A minibinder for a Capnocytophaga HEAT repeat protein, swap by swap

The surface this binder covered, on a HEAT repeat domain-containing protein from Capnocytophaga, was part helix and part loop. The helices presented aromatic and aliphatic side chains bordered by glutamates, while the loops added more aromatic rings, histidines and an arginine. The 93-residue minibinder laid its first helix across this surface and reached the loops with its second as well. Every structure here was computed and every outcome rests on a model's rating of the predicted interface, so nothing was measured.

Target sequence: MEEQIQELLNSIPQGVTYTTFPEELEPEDISQERIDGLKKLLTHEDVFIELSAAKLLCAWGIDEGFKALIQLYEAGKTEGYFTHRLHGYEGTAEQLLWVLLCYQSTKEEISEEAGEKAQQQIRPYVKQLLQKVHNPEQWKKYVEGIIN

Starting binder sequence: WHYRYRALLMGRMQQQSTLVYLYEHGVDEYDREDKEEWLELTEIRHRGAEAFIIRLERARERGEPDSQEWIEISQEIVATYEGIMADLRRRLA

Trial 1 made the swap R4Y in the binder's first helix, and it was predicted to be neutral. R4 had formed a salt bridge with target E26 and hydrogen bonds to target T106 and the backbone of E24 and L25. Tyrosine gave these up and rested against target S105. New contacts elsewhere, including backbone hydrogen bonds to target Q138 and H87, may have offset the loss. The starting design remained the best design so far.

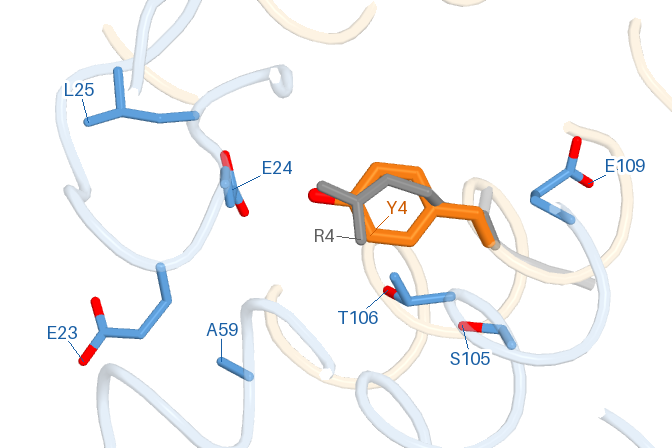
R4Y with the old side chain in gray, the new one in orange, and target residues including E24, L25, S105 and T106 in blue. These views use one predicted model apiece and draw its polar contacts as dashes; the text follows the consensus of the predictions, so the two can differ.

Trial 2, E29N, left predicted affinity about where it was, and the swap was not kept. This position at the end of the first helix had no lasting contact with the target as either glutamate or asparagine, which probably explains why removing its charge mattered so little.

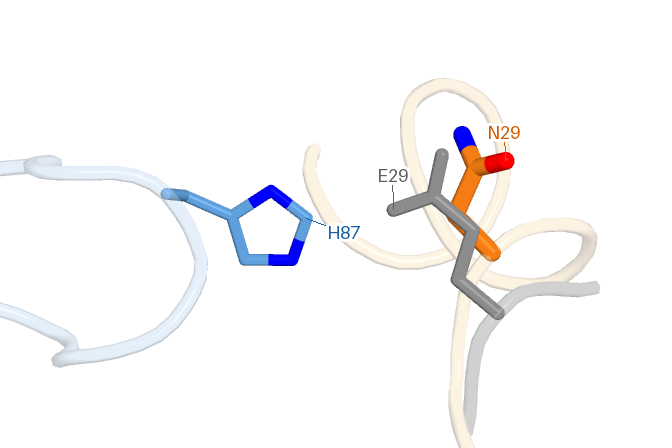
E29N shown with target H87.

Trial 3 combined A7F+R45I and gave a far poorer predicted binder. In the first helix, A7 had nestled against target L101 and C102, with its backbone hydrogen bonded to target W98. Phenylalanine kept W98 and L101 but traded C102 for target S105 and Y142, while the binder's links from S17 to target Q138 and from E69 to target K141 disappeared. Position 45, in the second helix, only grazed target F21 either way. A ring too bulky for the alanine's site is a plausible cause, but the swaps were not separated. Both were dropped.

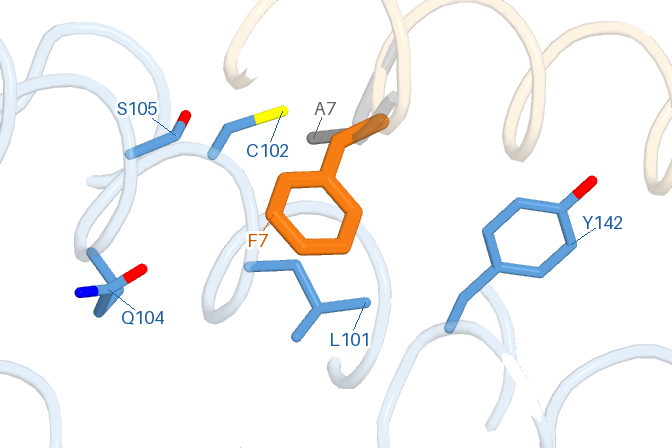
A7F among target L101, C102, S105 and Y142.

In trial 4, R6F underperformed in silico and was discarded. Both side chains lay against target Y142 from the first helix, but with phenylalanine, binder M10 lost touch with target Q138 and binder E69 lost its salt bridge to target K141. Pairing two aromatic rings can be favorable, yet here it apparently did not make up for the disturbance around it.

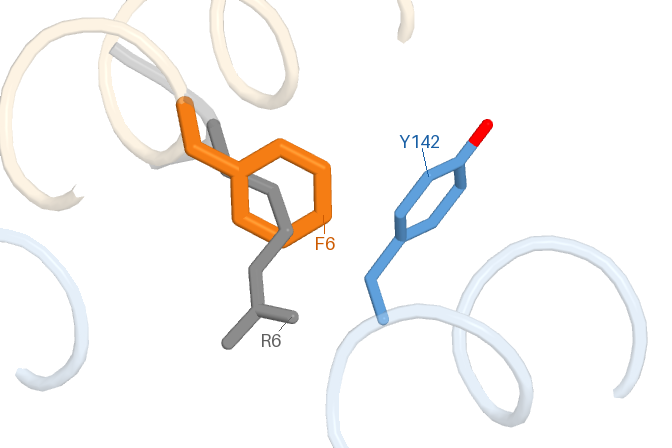
R6F beside target Y142.

Trial 5 tried W1G, and predicted affinity was higher. The tryptophan at the binder's N-terminus had hardly reached target E109, whereas glycine formed a backbone hydrogen bond to it. Removing the large ring may have freed the end of the chain to approach this acidic residue. W1G was carried forward in the best design so far.

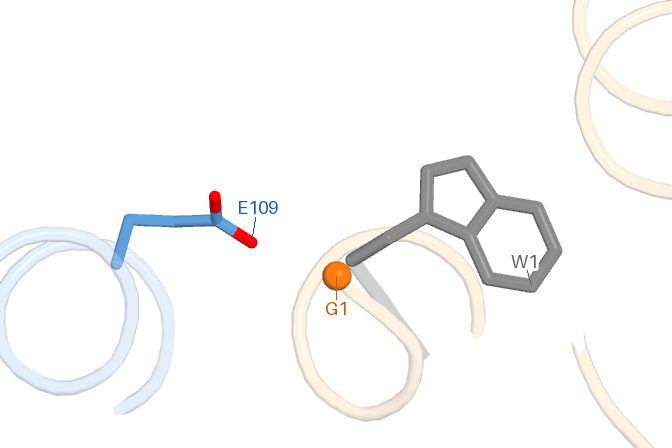
W1G beside target E109.

Trial 6, A7K, was predicted to destabilize the complex severely. Lysine reached target C102 and hydrogen bonded to T106, but the alanine's packing on target L101 and its backbone bond to W98 were gone. The binder shifted on the surface, and its R4 lost hydrogen bonds to target E24 and T106. A long, charged side chain seems to have fitted this largely nonpolar spot badly, and it may have competed with R4 for T106. Alanine stayed.

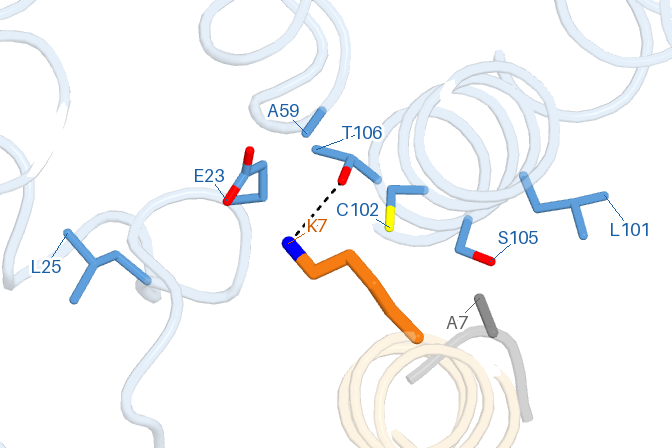
A7K with target L101, C102, S105 and T106.

Trial 7 introduced M13V in the first helix, with no appreciable change in predicted affinity. Valine lay against target Q138 as methionine had, suggesting that this contact did not need the longer side chain. The best design so far was unchanged.

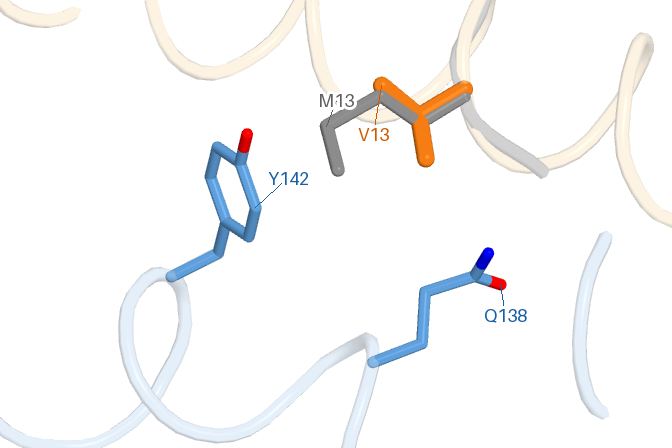
M13V with target Q138 and Y142.

Trial 8 paired Q14S+L22W, both in the first helix, and performed about as well in silico as the best design so far. Serine kept the glutamine's contact with target W139 but no longer reached E94. Leucine had touched target H84, H87 and Y89, while tryptophan, despite its size, held only H87. Both positions appeared tolerant, although opposing effects could have been hidden in the pair. Neither swap was retained.

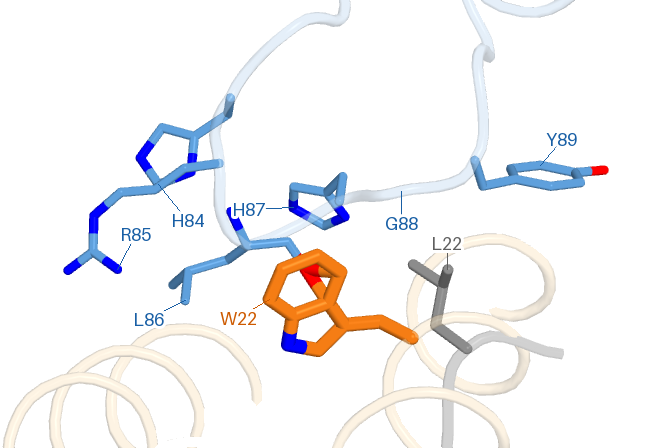
L22W against the target loop from H84 to Y89.

Trial 9 tested L22M alone, which was also predicted to be neutral. Methionine preserved the packing against target H84 and H87 and let go of Y89. A flexible hydrophobic side chain seemed an adequate substitute against this loop, but it brought no advantage, so leucine remained.

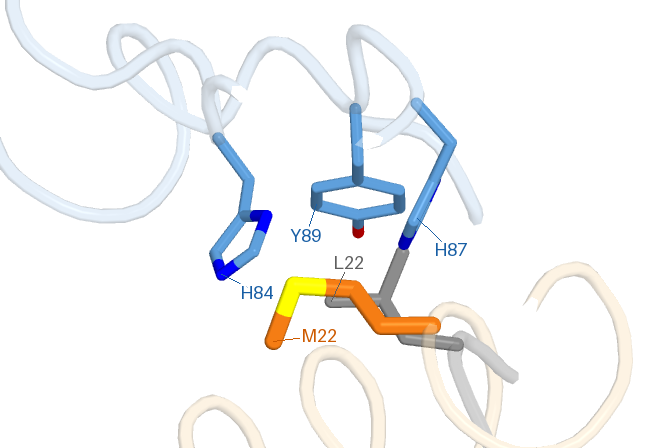
L22M with target H84, H87 and Y89.

With M10Q in trial 10, predicted affinity was lower. From the first helix, methionine had packed against target Q138, W139 and Y142, and glutamine kept only the aromatic partners. The two side chains are similar in length, but methionine's thioether suits aromatic rings, whereas an amide is costly to take out of water without a hydrogen bond in return. That difference likely contributed, and methionine was kept.

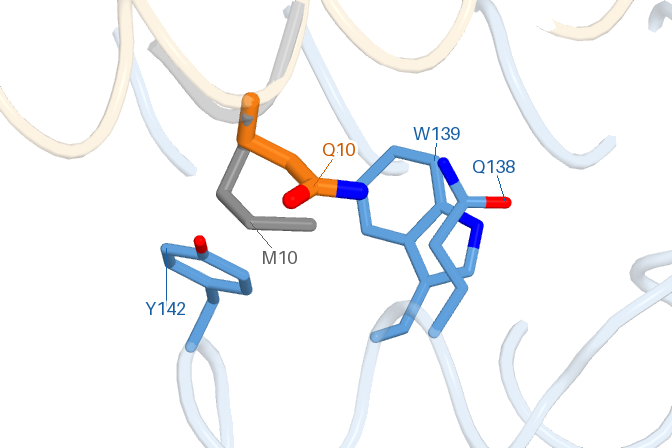
M10Q with target Q138, W139 and Y142.

Trial 11, R12H, produced a better predicted binder. Histidine at this first-helix position kept the packing on target F21 and replaced the arginine's salt bridge to target E24 with a hydrogen bond. Nearby, binder L9 came into contact with target Y142 and binder M10 with target L101. The compact ring may have let the helix settle more closely while still giving the glutamate a polar partner. The best design so far now carried W1G+R12H.

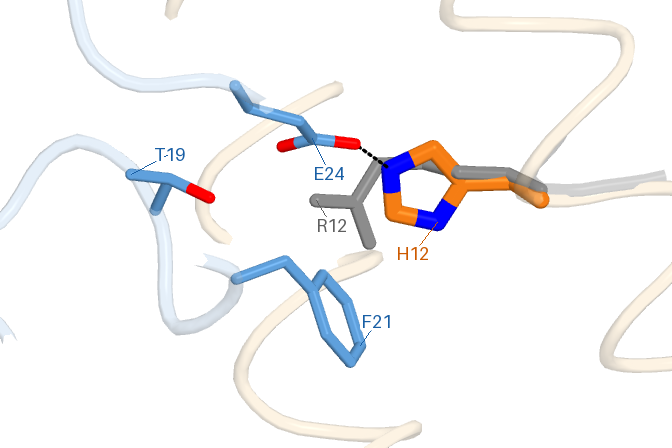
R12H with target T19, F21 and E24.

Trial 12 made A7G+R55A, which was predicted to be strongly deleterious. Glycine kept the backbone bond to target W98 but had no methyl group to place against L101 and C102. In the second helix, R55 had lain against target Y18 and formed a salt bridge with target E26, and alanine did neither. Binder R4 also lost its salt bridge to E26. Lost packing, lost charge pairing and glycine's low helix propensity could all have contributed, and the pair does not tell them apart. Both swaps were set aside.

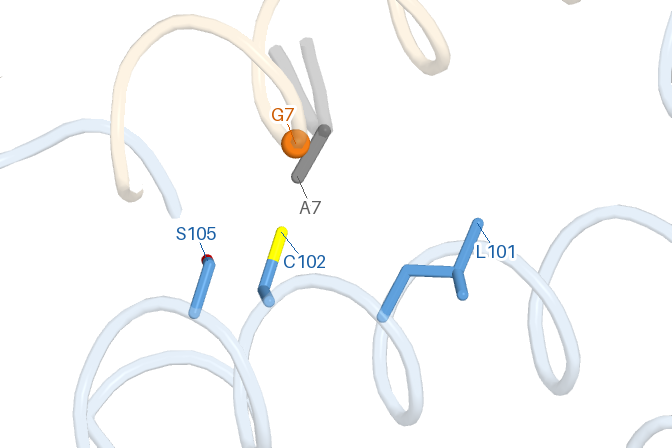
A7G with target L101, C102 and S105.

In trial 13, F52V+E69D underperformed in silico by a wide margin and was not adopted. F52, in the second helix, had only brushed target Y18, and valine made no persistent contact. In the third helix, aspartate kept the charge of E69 but, being shorter, apparently could not hold its salt bridge to target K141. That loss may have mattered, or the phenylalanine may have supported the binder's own fold. The contacts alone do not explain so large a drop.

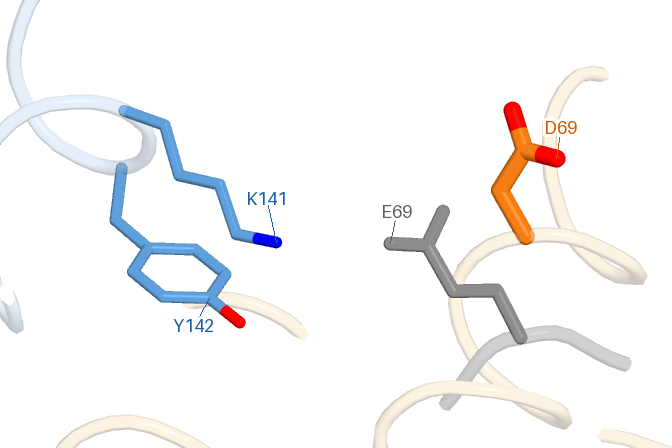
E69D with target K141 and Y142.

Trial 14 brought Y5N+M13V into the first helix and was predicted to stabilize the complex. Position 5 had no sustained target contact before or after, and valine only skimmed target Q138 and Y142, where methionine had packed. The gains came at the N-terminus, where the backbones of binder H2 and Y3 formed hydrogen bonds to target E109, although some packing further along the helix was lost. This suggests that the helix reseated a little. M13V alone had been neutral, which hints at a role for Y5N, but that trial preceded R12H and Y5N was never tried alone. Both swaps joined the best design so far.

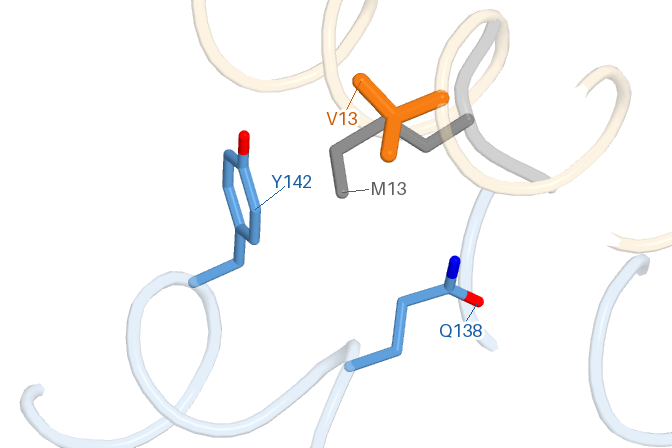
M13V, from the Y5N+M13V pair, with target Q138 and Y142.

Trial 15 returned to Q14S on its own, and predicted affinity was essentially unchanged. As before, serine held on to target W139 and lost E94, so the glutamine's extra reach seemed to add little. The swap was not carried forward.

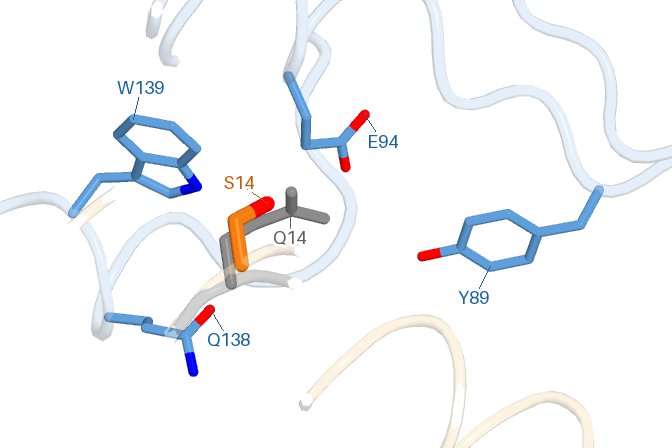
Q14S with target Y89, E94, Q138 and W139.

Trial 16, Q15L, gave neither a better nor a poorer predicted binder. This first-helix glutamine had made only glancing contact with target Q95, and leucine did the same with target F82 and Q95. The added hydrophobic surface probably sat too far away to be usefully buried, and glutamine stayed.

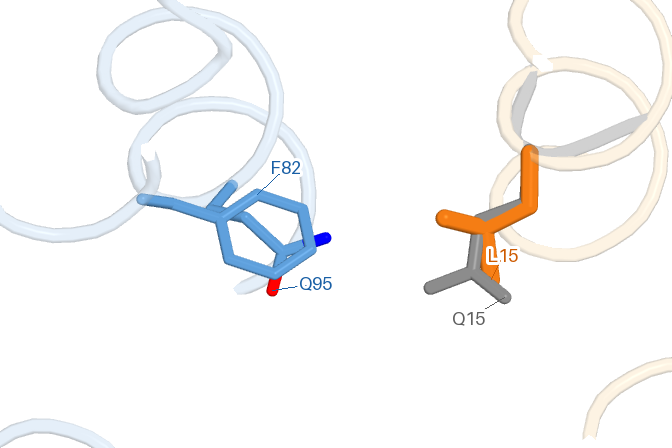
Q15L with target F82 and Q95.

The best design overall came from trial 14 and carried W1G+Y5N+R12H+M13V. Its predicted affinity was far higher than that of the starting design, and its interface was modelled with confidence.

Final binder sequence: GHYRNRALLMGHVQQQSTLVYLYEHGVDEYDREDKEEWLELTEIRHRGAEAFIIRLERARERGEPDSQEWIEISQEIVATYEGIMADLRRRLA

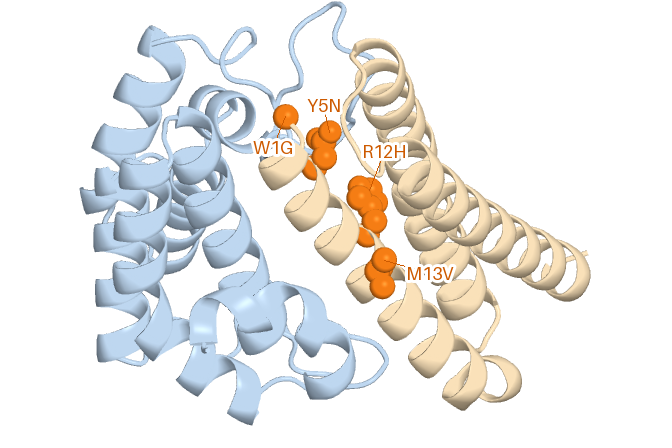
The whole final complex, with the target in pale blue, the binder in pale orange, and side chains that differ from the start as orange spheres.

For this target, the predictions favored a closely fitted first helix, with a small alanine at binder position 7 against target L101 and C102 and a nonpolar methionine at 10 against target W139 and Y142. They preferred arginine to phenylalanine at 6, and histidine to arginine at 12, beside target F21 and E24. They also favored an N-terminus whose backbone could hydrogen bond to target E109, as seen with glycine at 1 and again with asparagine at 5 and valine at 13 together.

Beyond that helix, the favored designs kept binder R55 paired with target E26 and binder E69 long enough to reach toward target K141, along with binder F52, though each was changed only alongside another swap. Binder positions 4, 14, 15, 22 and 29 tolerated the replacements tried without predicted benefit. The predictions argued against a polar amide at 10, against trimming the side chains on the later helices, and most consistently against changing position 7, where every variant with a bulky, charged or absent side chain fared far worse.